Researcher: The starting design is a 94-residue minibinder against an MPN domain-containing protein from an unclassified member of the Spirochaetota.

The target sequence, possibly one domain of that protein, is: MLRIKETPPWDRPRERLFRNGPAYLSNEELVSILIGSGTRGNDVCALSRKVSVYLEENLLSMQEDPMAFLQGLLRIKGLGPAKSSLFAASCELFSRLFSRKAAVIRNAQDVLPFLLHLTTKRQEHFMSIHLNGANRIVSSNVVSIGLIDQTLVHPREVFSEAVRVKAAKVIVAHNHPAGALYPSEEDVEITKKLSRASAILGIVLLDHIIITEEGYFSFREEGLL

The binder starts as: SDDEGEDDSPEGRALRKKNKRLYQHIVKVMVGFWKSQGLPIDMDLLEQARIVVREVGKQDDAEAIIEELMKLLKDKLDDEALEKIKEVTRRVMG

Modelled complex:
Amino acid sequence: MLRIKETPPWDRPRERLFRNGPAYLSNEELVSILIGSGTRGNDVCALSRKVSVYLEENLLSMQEDPMAFLQGLLRIKGLGPAKSSLFAASCELFSRLFSRKAAVIRNAQDVLPFLLHLTTKRQEHFMSIHLNGANRIVSSNVVSIGLIDQTLVHPREVFSEAVRVKAAKVIVAHNHPAGALYPSEEDVEITKKLSRASAILGIVLLDHIIITEEGYFSFREEGLL
Amino acid sequence: SDDEGEDDSPEGRALRKKNKRLYQHIVKVMVGFWKSQGLPIDMDLLEQARIVVREVGKQDDAEAIIEELMKLLKDKLDDEALEKIKEVTRRVMG
Repeated sequence: MLRIKETPPWDRPRERLFRNGPAYLSNEELVSILIGSGTRGNDVCALSRKVSVYLEENLLSMQEDPMAFLQGLLRIKGLGPAKSSLFAASCELFSRLFSRKAAVIRNAQDVLPFLLHLTTKRQEHFMSIHLNGANRIVSSNVVSIGLIDQTLVHPREVFSEAVRVKAAKVIVAHNHPAGALYPSEEDVEITKKLSRASAILGIVLLDHIIITEEGYFSFREEGLL
Repeated sequence: SDDEGEDDSPEGRALRKKNKRLYQHIVKVMVGFWKSQGLPIDMDLLEQARIVVREVGKQDDAEAIIEELMKLLKDKLDDEALEKIKEVTRRVMG
């Protein structure tokens, strides 16, 4: 006769998740499931509380300064690099998934919700947003951080993920930390190069958007693409 | 421009830029609210807000825009978010 091993009553977040669904668990309980094994039982409860509080208090900084967010996770005693990277990666992954799932893109202003996190970055971030034939976002990624030039923002780097996910269309975007909305000469030359490459690849380059805290510039709206 | 039938004078272009800037601030408030509540981004509501800013914003009158945004948003956002929208609209359109 096979004996079924029961989860102890005092430690049943997984059982409640399966029975009632994840919406019925507290943030602390959800965090405890993600932390999992490899930590002592009493330490798991205390650690889960610390991590859940950290996540709640730093909700906005995940997007505004991801490295500071990660460094804060690394400071939580008992969490360690492996679990800190787990939480940082999970937050980034689900931020991307929830944003993309809602979005049918009809114009440059529809893209704004997915670009706002760039407005507070202290360095230039160049990113690619990938769309299917129905104009839905299927993925996005940061291509380059730091000074934006044709060497760092090369078509092979920009379109590699788009090709992998078989995107029909791409929107590229970057921020100007100093706040200027108009493109530099380099921005214009990069856009021309990307437009030529996209035509060869059979991937439509829909737009290049420069975003700041006070506004955006769209190459398509301004007739430059 | 993307908007057919718009005033293409320098004054009309300047107003459209101002309205687009306003809309970006409104998106920031609304997305911030949904994230704070653990809610998904409501792209249909964002589109309705964009249309209000574009069409009512032609009047270049912050209070007209606020009136229509409050009709649209009062049952969708909390009081703090609604006040931020009023404040940013007055700041940008004033």

How does it sit?

Modeller: Every structure and binding effect here is computed rather than measured. The binder's first helix makes most of the contacts. Its Lys20 lies against target Tyr216 and forms a salt bridge with Glu221, while its Arg21 and His25 engage target Glu214. Binder Tyr23 and Gln24 meet around target Leu112. Binder Val27, Val31 and the loop residue Ile41 gather on target Pro113. From the second helix, Met43, Glu47 and Arg50 reach the target stretch between Ala103 and Phe114.

Researcher: Call the best design so far the parent. Take threonine in place of Lys35, a first-helix residue with no steady target contact. Would that design lose grip?

Modeller: Yes, its predicted grip loosens, and it has no reliable placement on the target. The contacts don't explain this, though threonine's branched side chain may suit the helix less well.

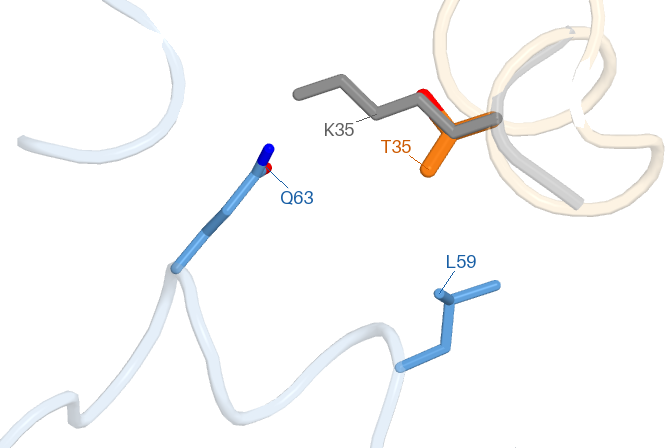
Threonine (orange) in place of binder Lys35 (gray), laid onto the parent's pose, with target Leu59 and Gln63 in blue. The close-ups each come from a single predicted structure, whose polar contacts are dashed; the description keeps to bonds found in a majority of the models.

Researcher: Would histidine in place of Lys20, which touches target Tyr216 and Glu221, bind better or worse than the parent?

Modeller: Worse, by prediction, and how it would dock is uncertain. Histidine is shorter and mostly uncharged, so it probably cannot replace lysine's salt bridge.

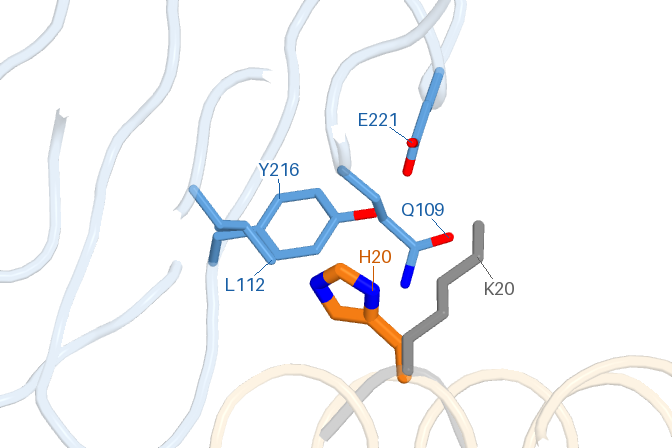
Histidine in place of binder Lys20, laid onto the parent's pose, with target Tyr216 and Glu221.

Researcher: Binder Gln24 rests against target Leu112, Ile211 and Gly215 and hydrogen-bonds to the Thr212 backbone. Where does histidine in place of Gln24 land relative to the parent?

Modeller: Above it in predicted binding, so this becomes the parent. The ring lies against target Ile211, Glu214 and Gly215 and hydrogen-bonds to the backbone of Thr212, Glu213 and Gly215. Elsewhere, binder Lys28 gains a salt bridge with target Glu213, and binder Tyr23 leaves target Leu112. A flat ring seems to fit this turn between target strands.

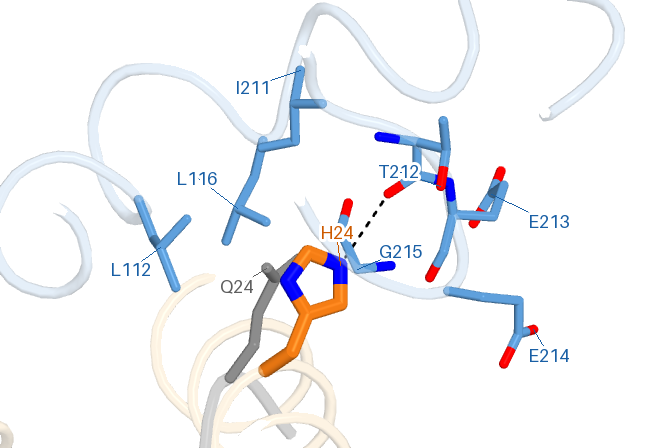
Histidine in place of binder Gln24, with target Leu112 and Ile211 through Gly215.

Researcher: In this parent, binder Lys20 shows only its bridge to target Glu221. Does isoleucine in place of Lys20 raise, lower or preserve binding?

Modeller: It lowers computed binding. Isoleucine touches target Tyr216 but has no charge to offer Glu221, and nonpolar contact alone apparently doesn't make up the loss.

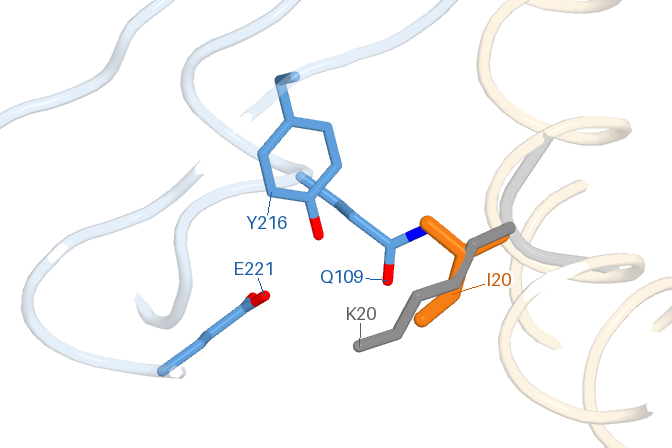
Isoleucine in place of binder Lys20, with target Tyr216 and Glu221.

Researcher: On the second helix, binder Glu47 leans on target Arg106 and pairs with its charge, close to target Asp110. Would one anticipate weaker binding with asparagine in place of Glu47?

Modeller: No, better binding is anticipated, and the change is carried forward. Asparagine only grazes Arg106, and binder Tyr23 regains target Leu112. Relieving repulsion from the negative Asp110 is probably worth more than the lost salt bridge.

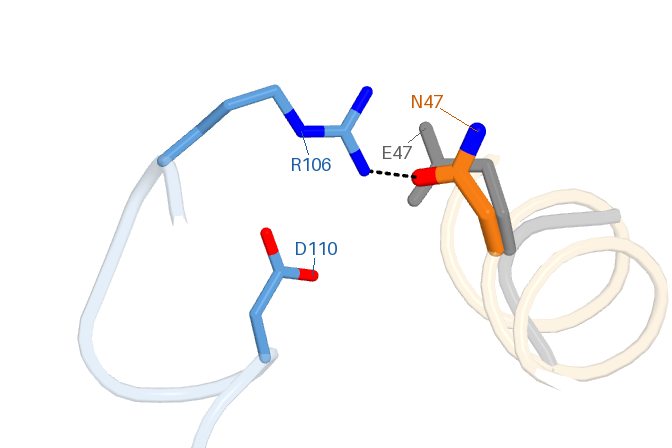
Asparagine in place of binder Glu47, with target Arg106 and Asp110.

Researcher: Binder Met43, on the same helix, nestles against target Ala103, Asp110 and Phe114. Would lysine in place of Met43 cost the design grip?

Modeller: Yes, the modelled grip loosens greatly, and no dependable bound arrangement emerges. Despite the nearby aspartate, this patch likely needs a nonpolar side chain, since burying a charge against alanine and phenylalanine is costly.

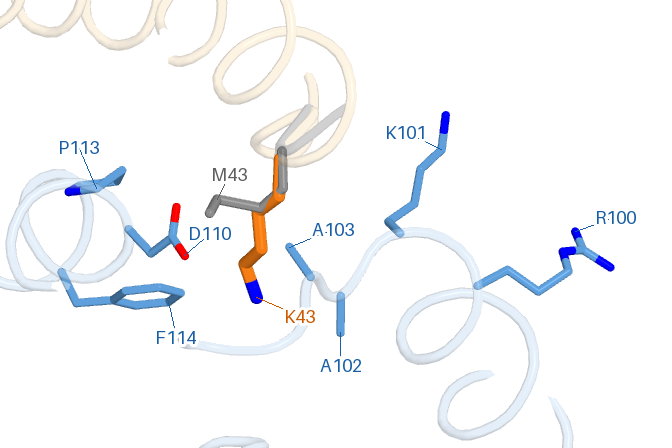
Lysine in place of binder Met43, with target Ala103, Asp110 and Phe114.

Researcher: Binder His24 lies along target Ile211 through Gly215, bonding to the backbone. With Asn47 now in the binder, would glutamine in place of His24 bind better or worse?

Modeller: Worse than the parent, as predicted binding goes. Glutamine touches target Leu112, Ile211 and Gly215 and bonds to the Thr212 and Tyr216 backbone. Binder Arg21 loses its bridge to target Glu214, and binder Met43 loses target Ala103. The ring's advantage appears to hold in this background too, so histidine stays.

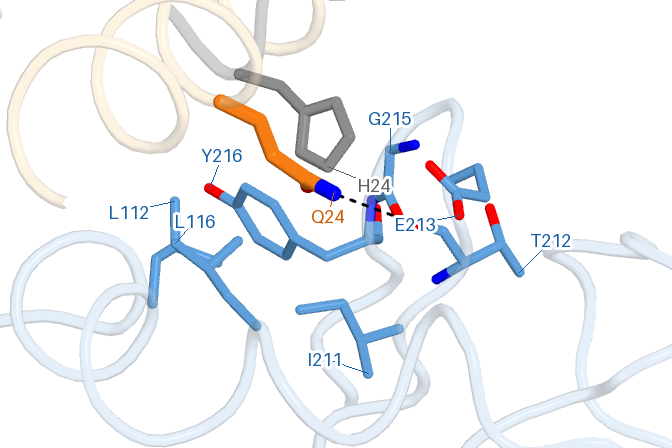
Glutamine in place of binder His24, with target Leu112, Ile211, Thr212, Gly215 and Tyr216.

Researcher: Binder Lys20 touches both Tyr216 and Glu221 of the target in the current parent. Where does glutamate in place of Lys20 land?

Modeller: Far below the parent in the predictions, with no trustworthy pose. Reversing the charge presumably turns attraction to Glu221 into repulsion.

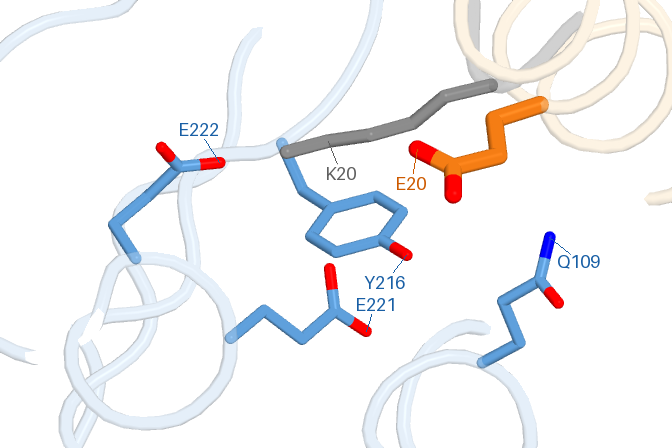
Glutamate in place of binder Lys20, with target Tyr216, Glu221 and Glu222.

Researcher: Binder Asn47 just brushes target Arg106. Tell me whether aspartate in place of Asn47 raises, lowers or preserves binding.

Modeller: It lowers predicted binding. Aspartate restores the salt bridge with Arg106 but again puts a negative charge beside target Asp110. Asparagine and aspartate are almost the same size, which points to charge as the trouble with both acidic residues here.

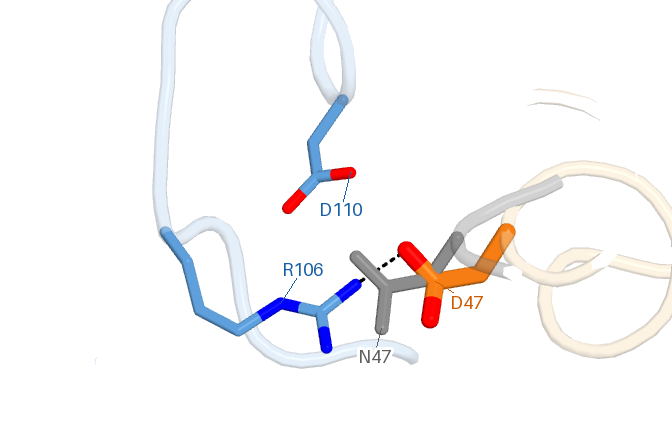
Aspartate in place of binder Asn47, with target Arg106 and Asp110.

Researcher: Would one expect weaker binding from arginine in place of His24, whose ring sits against target Ile211, Glu214 and Gly215?

Modeller: Yes, much weaker binding is expected, and the binder's position becomes uncertain. The target's nearby glutamates might seem inviting, but a long, charged side chain probably fits poorly where a compact ring lies close to the backbone.

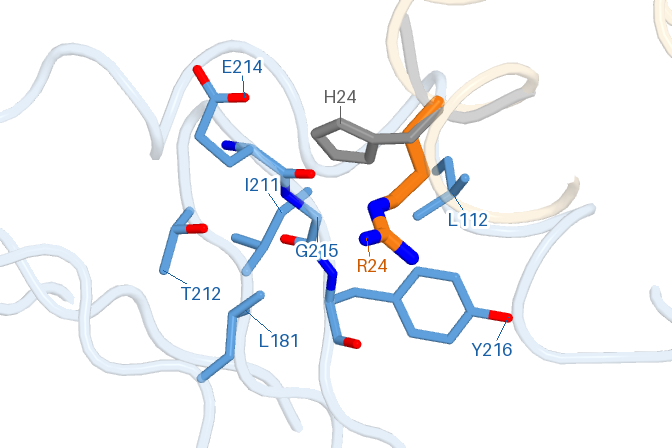
Arginine in place of binder His24, laid onto the parent's pose, with target Leu112, Ile211, Glu214 and Gly215.

Researcher: And arginine in place of Lys20, the partner of target Tyr216 and Glu221? Would that design lose grip?

Modeller: Yes, its computed grip loosens. Arginine keeps the Glu221 bridge but loses the contact with Tyr216. Isoleucine offers only the packing and arginine only the bridge, so lysine may be favored because it can supply both.

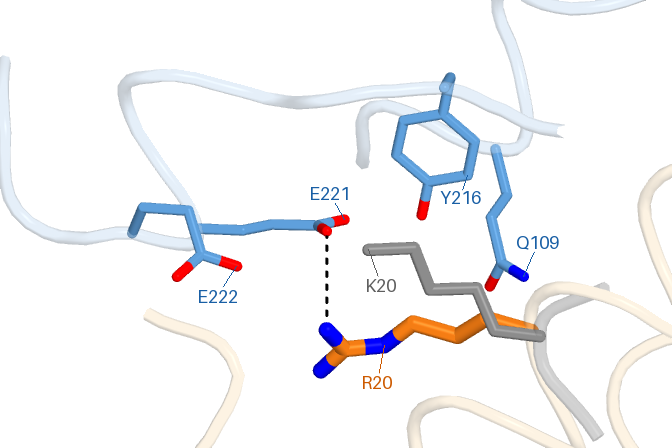
Arginine in place of binder Lys20, with target Tyr216 and Glu221.

Researcher: Ile41, in the binder's loop, rests on target Pro113. Would leucine in place of Ile41 bind better or worse?

Modeller: Neither; the prediction is about the same, and the parent keeps isoleucine. Leucine touches target Phe114 instead, apparently trading one nonpolar contact for a comparable one.

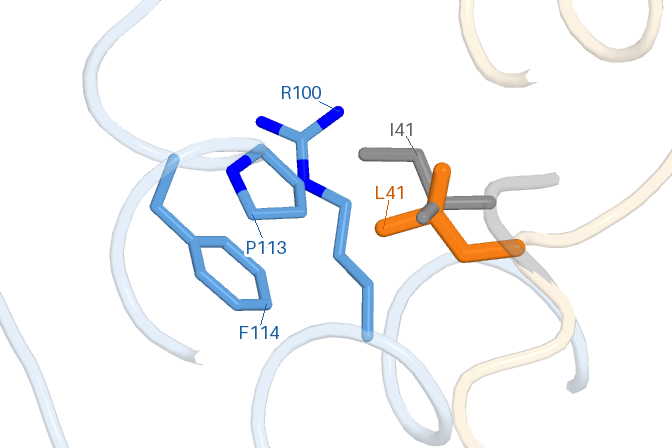
Leucine in place of binder Ile41, with target Pro113 and Phe114.

Researcher: Binder His24 hydrogen-bonds to the backbone of target Thr212, Glu213 and Gly215 while lying against that turn. Where does phenylalanine in place of His24 land?

Modeller: Far above the parent in predicted binding, and it becomes the new parent. The hydrogen bonds go, but the ring keeps target Ile211, Glu214 and Gly215 and also presses against Leu112, Leu116 and Glu213. Binder Tyr23 gives up target Leu112. A larger, nonpolar ring spanning the helix leucines and the turn seems to be worth more than those bonds, which must compete with water.

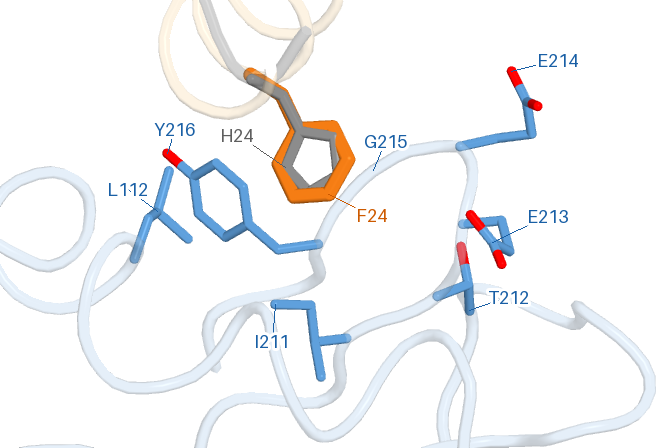
Phenylalanine in place of binder His24, with target Leu112 and Ile211 through Tyr216.

Researcher: Gln59, on the binder's second helix, has no consistent contact with the target. Does glutamate in place of Gln59 raise, lower or preserve binding?

Modeller: It preserves modelled binding. Glutamate makes no steady contact either, so its charge is probably too distant to matter. The parent stands.

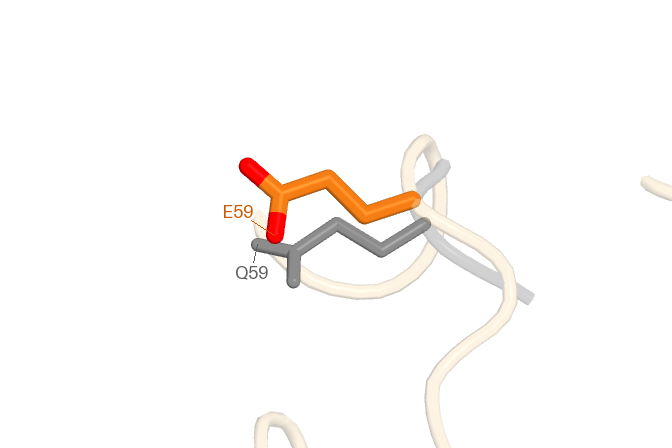
Glutamate in place of binder Gln59, with no target residue near enough to draw.

Researcher: Binder Tyr23, on the first helix, now rests only on target Gln109. Would one anticipate weaker binding with glutamine in place of Tyr23?

Modeller: Yes, weaker binding is anticipated. Glutamine scarcely reaches Gln109, suggesting that tyrosine's broad ring covers this part of the target helix better than a slim, flexible chain can.

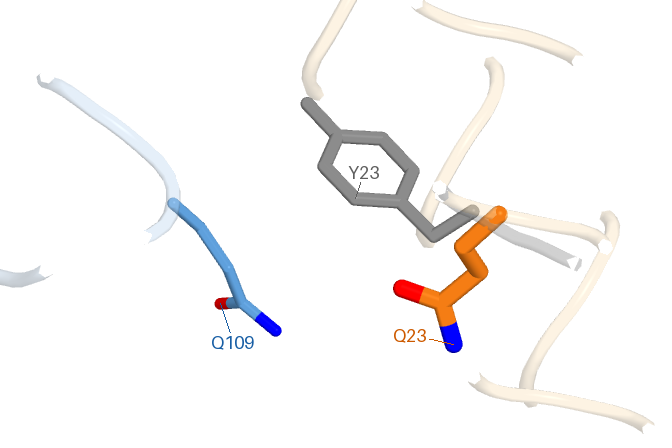
Glutamine in place of binder Tyr23, with target Gln109.

Researcher: Binder His25 touches target Glu214 and hydrogen-bonds to it. With lysine in place of His25, would the design lose grip?

Modeller: No, its predicted grip stays about the same. Lysine forms a salt bridge with Glu214, seemingly an even exchange of polar contacts. The parent keeps histidine.

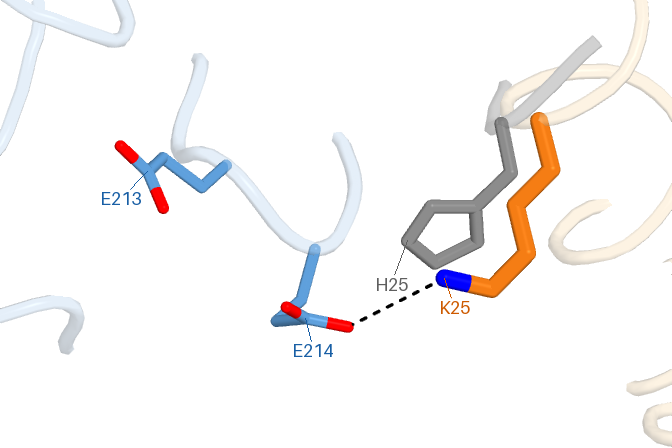
Lysine in place of binder His25, with target Glu213 and Glu214.

Researcher: Binder Phe24 touches target Leu112, Leu116, Ile211 and Glu213 through Gly215. Would alanine in place of Phe24 bind better or worse?

Modeller: Far worse, according to the prediction. Alanine reaches only Gly215, and binder Lys28 loses both its contact with target Leu116 and its hydrogen bond to the Glu213 backbone. A methyl group likely leaves the ring's space unfilled and the neighboring contacts less supported.

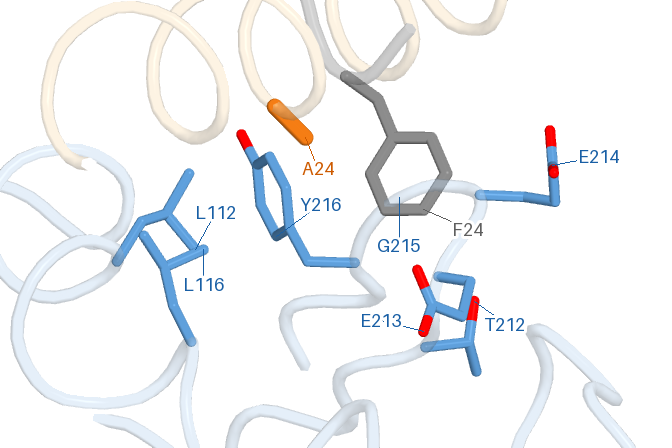
Alanine in place of binder Phe24, with target Leu112, Leu116, Glu213 and Gly215.

Researcher: Which design comes out best overall?

Modeller: The one with phenylalanine in place of Gln24 and asparagine in place of Glu47. It is predicted to bind far better than the start, and its interface is modelled with confidence.

Its sequence is: SDDEGEDDSPEGRALRKKNKRLYFHIVKVMVGFWKSQGLPIDMDLLNQARIVVREVGKQDDAEAIIEELMKLLKDKLDDEALEKIKEVTRRVMG

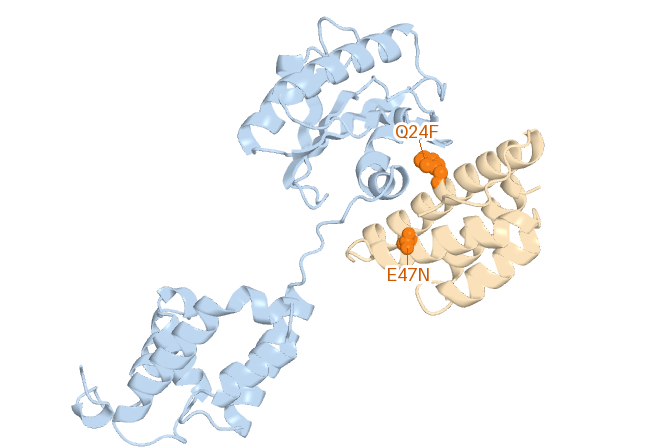
The whole final complex, with the target pale blue, the binder pale orange, and the binder's changed side chains, Phe24 and Asn47, as orange spheres.

Researcher: What does this target want from a binder?

Modeller: The predictions favor a large nonpolar ring at binder position 24, between the target's Leu112 and Leu116 and its Ile211 to Gly215 turn. Phenylalanine does best of those tried, and histidine beats glutamine. They also favor methionine over lysine at binder 43, against target Ala103 and Phe114, and tyrosine over glutamine at binder 23, on target Gln109. Binder Val27, Val31 and Ile41 cover target Pro113; leucine serves equally at 41, while the valines are untested.

Among polar positions, they favor lysine at binder 20, reaching target Tyr216 and Glu221, and neutral asparagine at binder 47. Either histidine or lysine at binder 25 suits target Glu214.

They argue against arginine or alanine at binder 24, an acid at 20 or 47, and threonine at 35, even though that position has no steady contact in the starting design. A salt bridge is best judged with its surroundings, because the one to target Arg106 appears not to repay placing a negative charge beside Asp110.